A binder at this site has to satisfy two kinds of chemistry at once. The target, a Sel1 repeat family protein from Jiella, presents greasy helical side chains mixed with polar and charged groups, and neighboring loops expose bare backbone. Covering the oily parts risks stranding the polar ones without water or a partner.

Target sequence: MDIQGFLASVENGGAYVEADLLVDLGMRAALGRDGGVDLVSAHMYFNLADRKGAAGAAVYRQDVAQQMTRAEIVQALKAARHWLSLH

The starting binder, a nanobody: QVQLVESGGGLVQPGRSLRLSCAASGYTVSKSPNAWYRQAPGKQRELVASILGRHIIDYADSVKGRFTISRDNGKNTVYLQMNSLKPEDTAVYYCNVNDKQYWGQGTQVTVSS

Folding the sequences together gives this model.
């Protein structure tokens, strides 16, 4: 599930998303499992997972961030804030 | 110019181990995701293992617990440790750097009873 699909899911009913699912989504995005590497989504997913208490998520976020431009990090932070504002 | 050279393949009996190496030149492997793919005759190339940074690692379900991806940034080399090999692991194994952008020539792994 990409960023647009994830955000639409939250907007359409606020489905509870467990921290382990967010880690899995981050891993798939970071490693290109679903059609290509998407570091912006990966960073957002790991950020949200960390906020929900998933062990290691902050370290994964840092690994992804080291591969990202500043603009991409800003985009990922905005996406995470948007998600949090809907809940 | 980016070059990836795989080595370590061979013919082994089931249950044995092999370690594949992918030595990179012209590109720093730590700057991107790295992966191992494999392709058996008549089949599509499939992802086996991937790594990004120091901690982001994933495996195909069929190899979890048996295969380990790692890298040595000082040698600019990516590894695949393959334990408990099965005939189903028979394939050409390809090193991939930077999300499908750079590929090695492949190394043959044959697991024969």
């Amino acid at each position: 599930m990409d960023i647009q699909g994830f955000l639409a899911s939250v907007e359409n009913g606020g489905a509870y998303v467990e921290a382990d699912l967010l880690v899995d989504l981050g891993m798939r995005a970071a490693l290109g499992r679903d059609g290509g590497v998407d570091l912006v989504s990966a960073h957002m997913y790991f950020n949200l997972a960390d906020r929900k208490g998933a062990a290691g998520a902050a370290v994964y976020r840092q690994d992804v961030a080291q591969q990202m431009t500043r603009a991409e990090i800003v985009q990922a932070l905005k996406a995470a804030r948007h998600w949090l504002s809907l809940h | 110019q980016v070059q990836l050279v795989e080595s370590g393949g061979g013919l082994v009996q089931p249950g044995r181990s092999l370690r594949l190496s992918c030595a990179a030149s012209g590109y720093t492997v730590s700057k991107s995701p790295n992966a191992w793919y494999r392709q058996a005759p008549g089949k599509q190339r499939e992802l086996v293992a991937s790594i990004l940074g120091r901690h982001i690692i994933d495996y195909a379900d069929s190899v979890k617990g048996r295969f380990t991806i790692s890298r040595d940034n000082g040698k600019n080399t990516v590894y695949l440790q393959m334990n408990s090999l099965k005939p189903e692991d028979t394939a050409v194994y390809y090193c991939n750097v930077n999300d499908k952008q750079y590929w090695g020539q492949g190394t043959q792994v044959t697991v024969s009873s």

All structures and outcomes here come from a computer model and, though plausible, have not been checked by experiment. Residues are numbered sequentially along each chain, not by an antibody scheme. Every edit is to the binder, whose variable loops are CDR1, CDR2 and CDR3, and each mutant is built from and compared with the best design so far.

## An aromatic ring at 58

What happens on changing aspartate 58 to tryptophan in CDR2? The mutant comes out ahead in the prediction and becomes the best design so far. Asp58 formed a salt bridge with target Arg33, and Trp58 rests against the same arginine without one. A broad aromatic face suits arginine's flat, charged end and may be worth more than an ion pair competing with water.

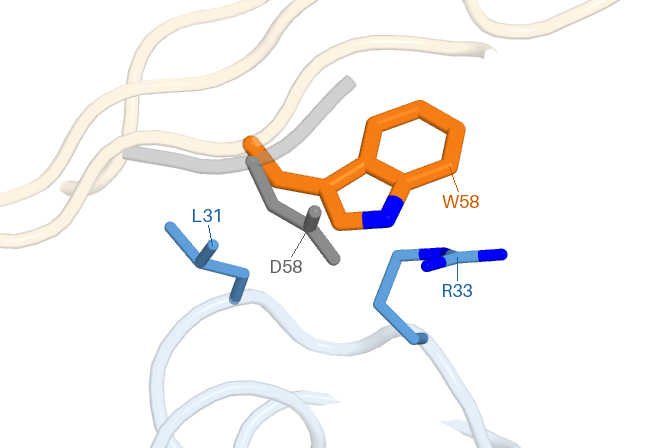
Aspartate 58 to tryptophan near target Leu31 and Arg33, with the old side chain gray, the new one orange and target residues blue. Only one of the repeated predictions is pictured each time, with dashes for its possible hydrogen bonds; the text goes by what most predictions agree on, which may be fewer bonds.

## Positions 50 and 56

How do serine 50 to glutamate and isoleucine 56 to leucine fare together in CDR2? They give a much poorer predicted binder. Glu50 meets target Leu31 as serine did, putting charge beside grease. Leu56 keeps isoleucine's contacts with target Met27, Ala30, Leu31, Phe46 and Tyr60, but swaps packing against Asp63 for a backbone hydrogen bond, while binder Arg54 loses its own bond to Asp63. Either edit could be responsible.

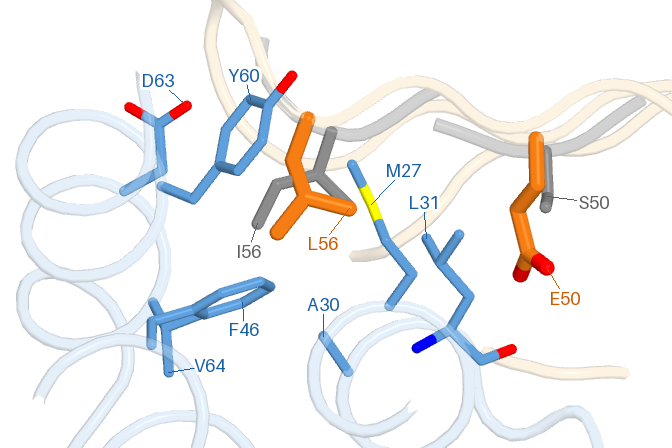
Serine 50 to glutamate and isoleucine 56 to leucine, with target Met27, Leu31, Phe46, Tyr60 and Asp63.

## A positive charge at 55

What does histidine 55 to arginine do in CDR2? It is computed to be strongly unfavorable. Both residues lie against target Val59 and Tyr60 and make a backbone hydrogen bond to Asp63, but only histidine also presses against that aspartate and forms a further hydrogen bond. The compact ring's geometry apparently matters more than an opposite charge.

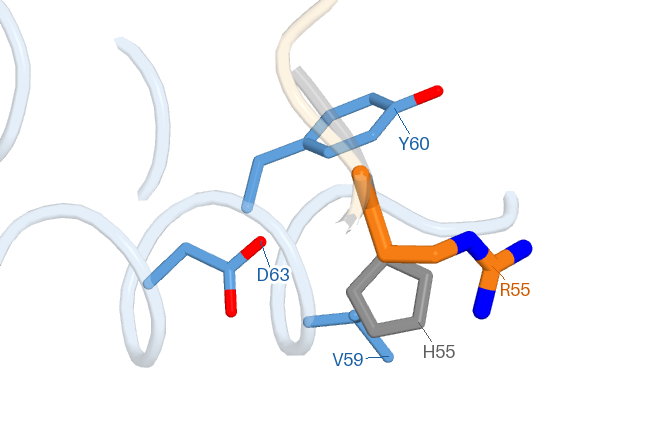
Histidine 55 to arginine beside target Val59, Tyr60 and Asp63.

## A larger residue at 32

Where does serine 32 to tyrosine, in CDR1, leave the design? It falls behind in the prediction. Ser32 made a backbone hydrogen bond to target Gln67, whereas Tyr32 holds no lasting contact. The larger side chain may shift the loop out of bonding position.

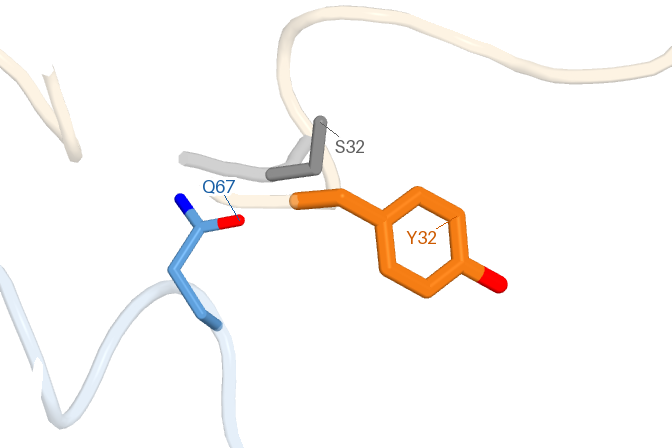
Serine 32 to tyrosine near target Gln67.

## Methionine at 57

What follows from isoleucine 57 to methionine in CDR2? Predicted binding is poorer. Ile57 had no consistent target contact, and Met57 only grazes target Leu31. Meanwhile binder Ile56 loses touch with target Ala30, so the cost may be an indirect disturbance of the loop.

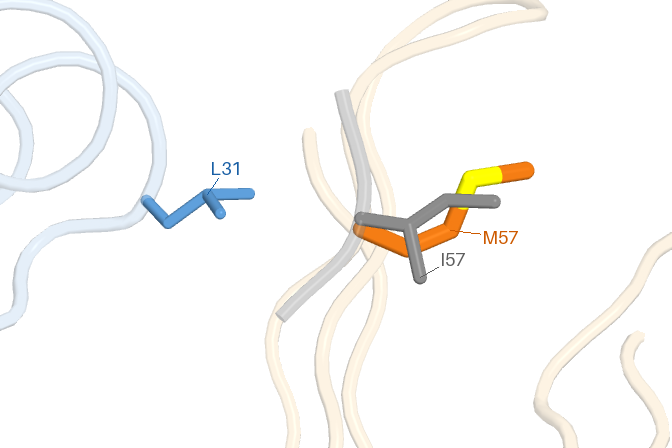
Isoleucine 57 to methionine near target Leu31.

## Three edits in CDR2

What is the joint effect of serine 50 to arginine, leucine 52 to alanine and isoleucine 56 to valine? The mutant comes out far behind in the prediction. Arg50 adds a hydrogen bond to the backbone of target Leu31. However, Ala52 trades leucine's packing against target Val64 and Gln67 for a backbone bond to Gln67, and Val56 no longer reaches target Ala30 or Asp63. Lost hydrophobic bulk plausibly outweighs the new bonds, though no edit is isolated.

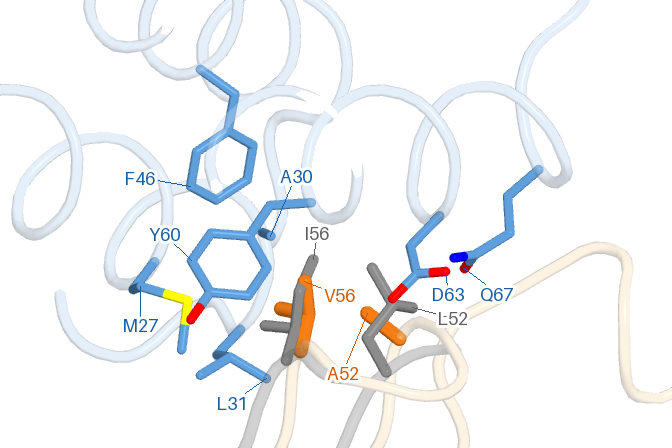
Leucine 52 to alanine and isoleucine 56 to valine, with target Ala30, Leu31, Phe46, Asp63 and Gln67.

## An acid at 32

How does serine 32 to aspartate compare? This edit is computed to be unfavorable. Like tyrosine, Asp32 loses the backbone hydrogen bond to target Gln67 and finds no replacement. That such different side chains share this loss suggests little tolerance for anything larger than serine.

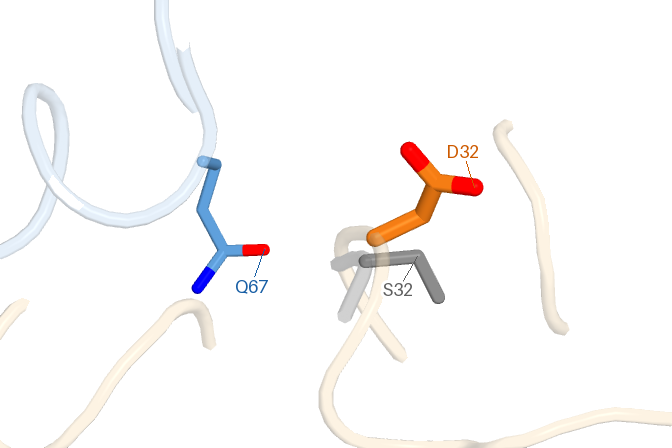
Serine 32 to aspartate near target Gln67.

## A flexible chain at 56

What comes of isoleucine 56 to methionine? The result is a far poorer predicted binder. Met56 gains target Val64 but gives up Leu31, keeping isoleucine's other partners. Even a new hydrogen bond from binder Lys100 to the backbone of target Gly35 does not compensate. Isoleucine's stiffer, branched shape probably fits this hydrophobic patch better.

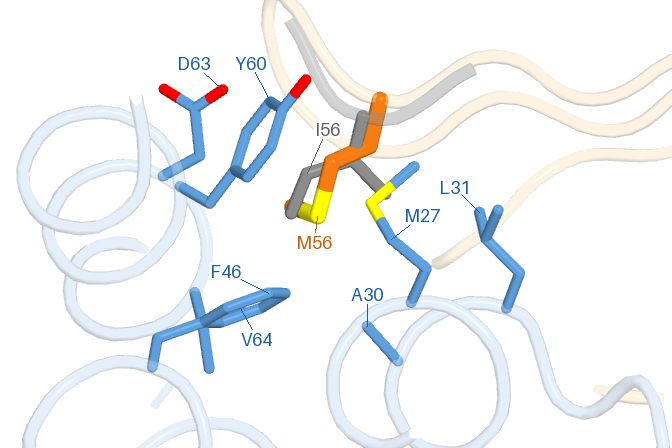
Isoleucine 56 to methionine among target Met27, Ala30, Leu31, Phe46, Tyr60 and Val64.

## Positions 52 and 57

How does the design respond to leucine 52 to methionine with isoleucine 57 to valine? It drops behind in the prediction. Met52 keeps target Gln67 and exchanges Val64 for Ala30, while Val57, like isoleucine, makes no regular contact. These small differences do not explain the outcome.

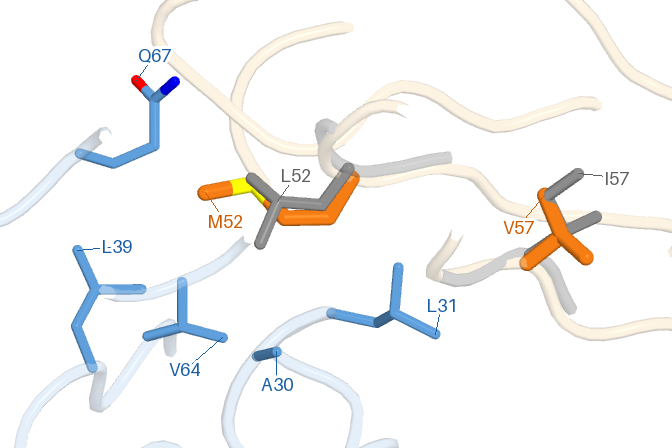
Leucine 52 to methionine and isoleucine 57 to valine, with target Ala30, Leu31, Val64 and Gln67.

## Positions 31, 57 and 58

What about lysine 31 to alanine in CDR1, with isoleucine 57 to methionine and tryptophan 58 to glutamine? The set is computed to be unfavorable. Ala31 brushes target Gln67 as lysine did. Gln58 replaces ring packing on target Arg33 with a hydrogen bond and also meets Met27 and Leu31. Met57 stays off the target, and binder Ile56 again loses target Ala30. Since Met57 was unfavorable alone, glutamine need not be the cause.

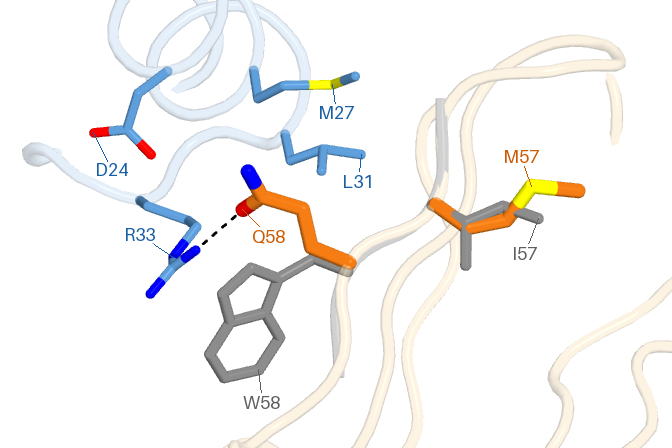
Isoleucine 57 to methionine and tryptophan 58 to glutamine, with target Met27, Leu31 and Arg33.

## Positions 58 and 99

What if tryptophan 58 to glutamine accompanies aspartate 99 to isoleucine in CDR3? Predicted binding is much poorer. Gln58 makes the same contacts as in the previous mutant. Asp99 lay against target Gly36 and Val37 and hydrogen-bonded to the Val37 backbone, whereas Ile99 merely touches Val37. Exposed backbone probably needs a polar partner, although the missing tryptophan may contribute.

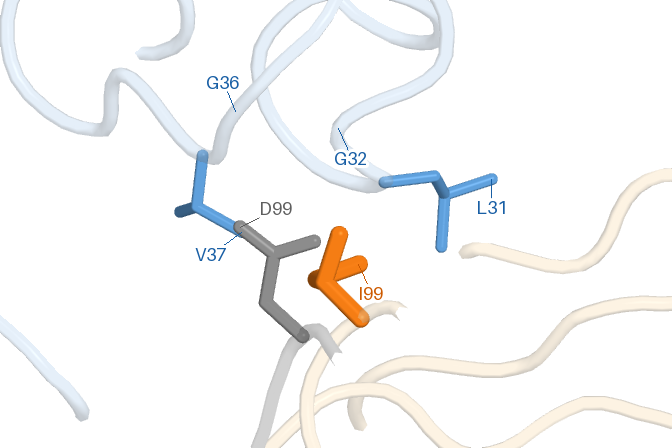
Aspartate 99 to isoleucine beside target Gly32, Gly36 and Val37.

## An amide at 52

How does leucine 52 to asparagine turn out? It lands far behind in the prediction, and the model cannot place the binder reliably. Leu52 sat against target Val64 and Gln67. Asparagine is similar in size but polar, which suggests that this spot depends on hydrophobic character.

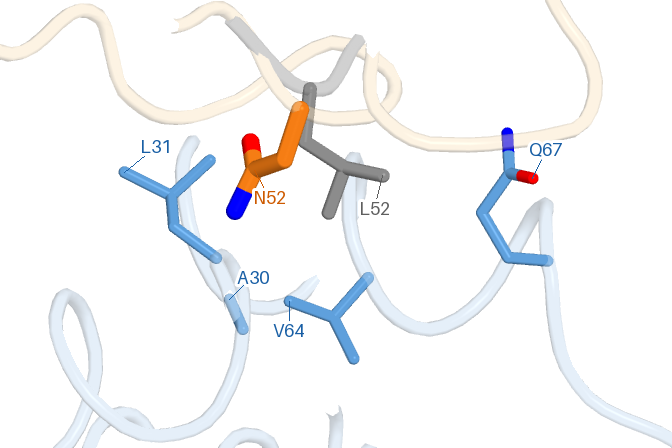
Leucine 52 to asparagine, laid onto the earlier design's pose, with target Ala30, Leu31, Val64 and Gln67.

## A positive charge at 56

What is the effect of isoleucine 56 to lysine? It is computed to be highly unfavorable, and no trustworthy binding arrangement emerges. Ile56 nestled among target Met27, Ala30, Leu31, Phe46 and Tyr60. Burying a charge there is likely costly, even with target Asp63 nearby.

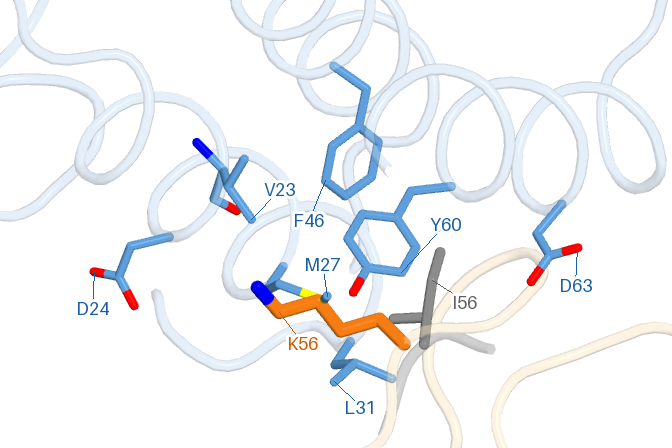
Isoleucine 56 to lysine, laid onto the earlier design's pose, with target Met27, Leu31, Phe46, Tyr60 and Asp63.

## Positions 32 and 100

How do serine 32 to alanine and lysine 100 to aspartate, in CDR3, work out? They make a far poorer predicted binder whose position on the target is uncertain. Ser32 had its backbone bond to target Gln67, and Lys100 lightly touched target Gly32. Reversing a charge beside the target's loop could be disruptive, but alanine's share cannot be separated.

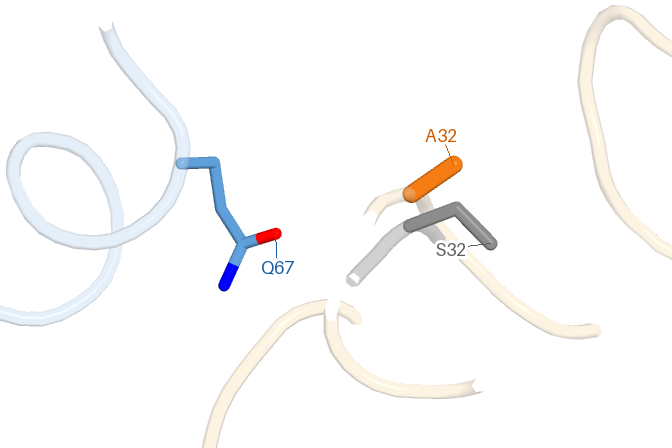
Serine 32 to alanine near target Gln67.

## An amide at 58

Where does tryptophan 58 to asparagine stand? It comes out behind in the prediction. Tryptophan lay firmly against target Arg33, but Asn58 only skims that residue and Leu31. This single edit supports the idea that a broad surface is useful here.

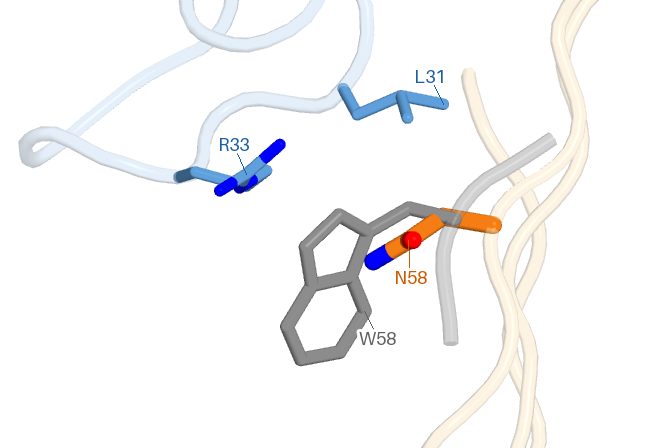
Tryptophan 58 to asparagine near target Leu31 and Arg33.

## Positions 33 and 54

What results from proline 33 to valine in CDR1 with arginine 54 to lysine in CDR2? This mutant is a better predicted binder, and both edits are carried forward. Val33 keeps proline's contact with target Val37 and adds Leu31, while Lys54 preserves the backbone hydrogen bond to target Asp63. Extra hydrophobic contact is a plausible reason, though neither edit is tested alone. Binder Leu52 also shifts from target Val64 to Ala30, but so it does in several unfavorable mutants.

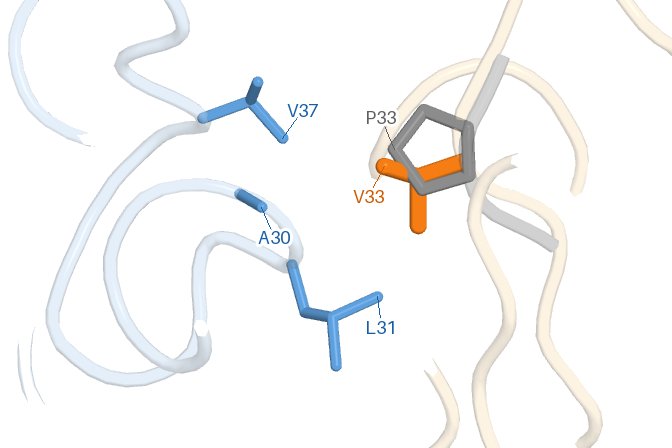
Proline 33 to valine beside target Ala30, Leu31 and Val37.

## Positions 30, 50 and 52

What do serine 30 to methionine in CDR1, serine 50 to threonine and leucine 52 to tyrosine do together? They are computed to be very unfavorable. Met30 loses serine's backbone bond to target Gln67, while Thr50 sits more closely against target Leu31. Tyr52 keeps target Gln67 but leaves Ala30 for Leu39 and Val64, and binder Asp99 lets go of target Val37. The added bulk may displace the binder.

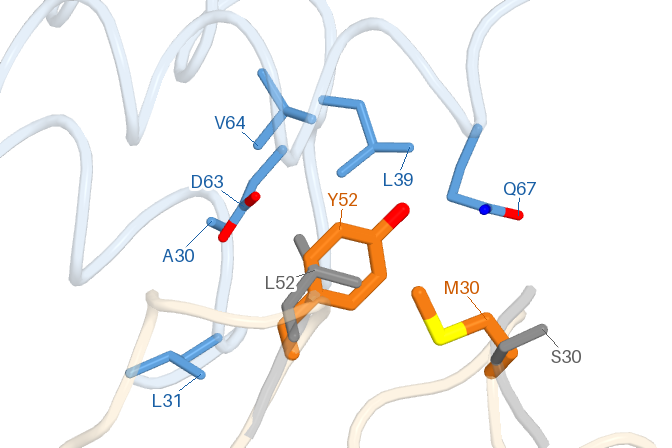
Serine 30 to methionine and leucine 52 to tyrosine, with target Ala30, Leu39, Val64 and Gln67.

## Positions 28, 32 and 51

How does the design fare with threonine 28 to isoleucine and serine 32 to glycine in CDR1, plus isoleucine 51 to valine in CDR2? It moves ahead in the prediction, and all three edits are kept. Position 28 stays off the target, and position 51 still only brushes target Leu31. Ser32 by now merely grazes target Gln67, and binder Gly32 restores the backbone hydrogen bond, although binder Val33 loses target Val37. Glycine's flexibility may help, but the credit belongs to the set.

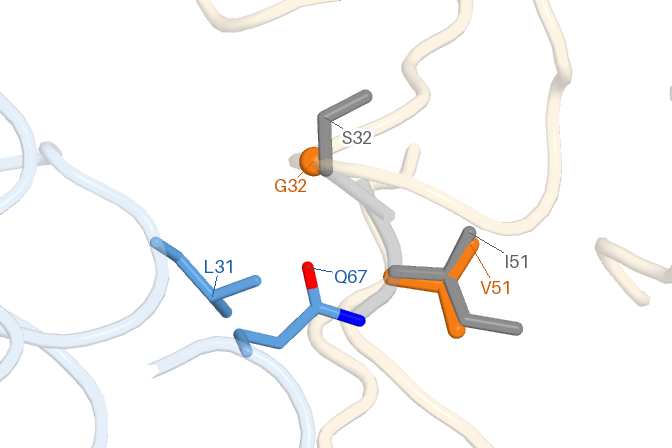
Serine 32 to glycine and isoleucine 51 to valine, with target Leu31 and Gln67.

## An isomer at 56

What does isoleucine 56 to leucine do on its own? It yields a poorer predicted binder. Leu56 keeps target Met27, Ala30, Phe46 and Tyr60 but loses Leu31 and Asp63, while binder Val33 regains target Val37. The two side chains have the same atoms, so the position of the branch seems to matter.

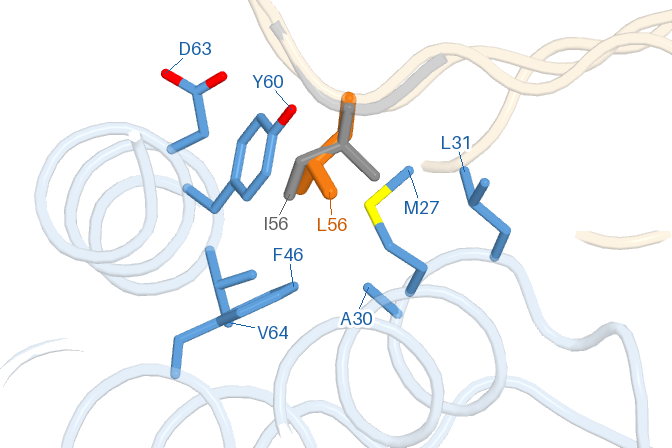
Isoleucine 56 to leucine among target Met27, Ala30, Leu31, Phe46, Tyr60 and Asp63.

## What this target wants

The best design overall carries Ile28, Gly32, Val33, Val51, Lys54 and Trp58. It comes out far ahead of the start in the prediction, with a confidently modelled interface.

Its sequence: QVQLVESGGGLVQPGRSLRLSCAASGYIVSKGVNAWYRQAPGKQRELVASVLGKHIIWYADSVKGRFTISRDNGKNTVYLQMNSLKPEDTAVYYCNVNDKQYWGQGTQVTVSS

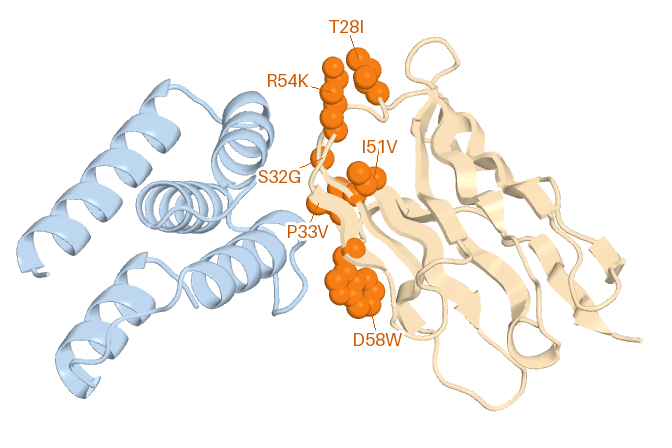
The final complex, with the target pale blue, the binder pale orange and side chains that differ from the start as orange spheres.

The predictions favor an interface centered on CDR2. Binder Ile56 suits the patch formed by target Met27, Ala30, Leu31, Phe46 and Tyr60, and a medium-sized hydrophobic Leu52 covers target Ala30 and Gln67. Binder His55 fits against target Val59 and Tyr60 and, with the backbone of Lys54, hydrogen-bonds to target Asp63. An aromatic Trp58 lies against target Arg33.

Around this core, the predictions favor small residues at binder positions 30 and 32 for backbone bonds to target Gln67, and a compact hydrophobic Val33 beside target Leu31. Polar Asp99 and Lys100 bond to the target's loop backbone at Val37, Gly32 and Gly35. Support for several of these comes only from combined edits.

The predictions argue against charge or even modest reshaping at 56, asparagine at 52 or 58, arginine at 55, methionine at 57, and anything larger than serine at 32.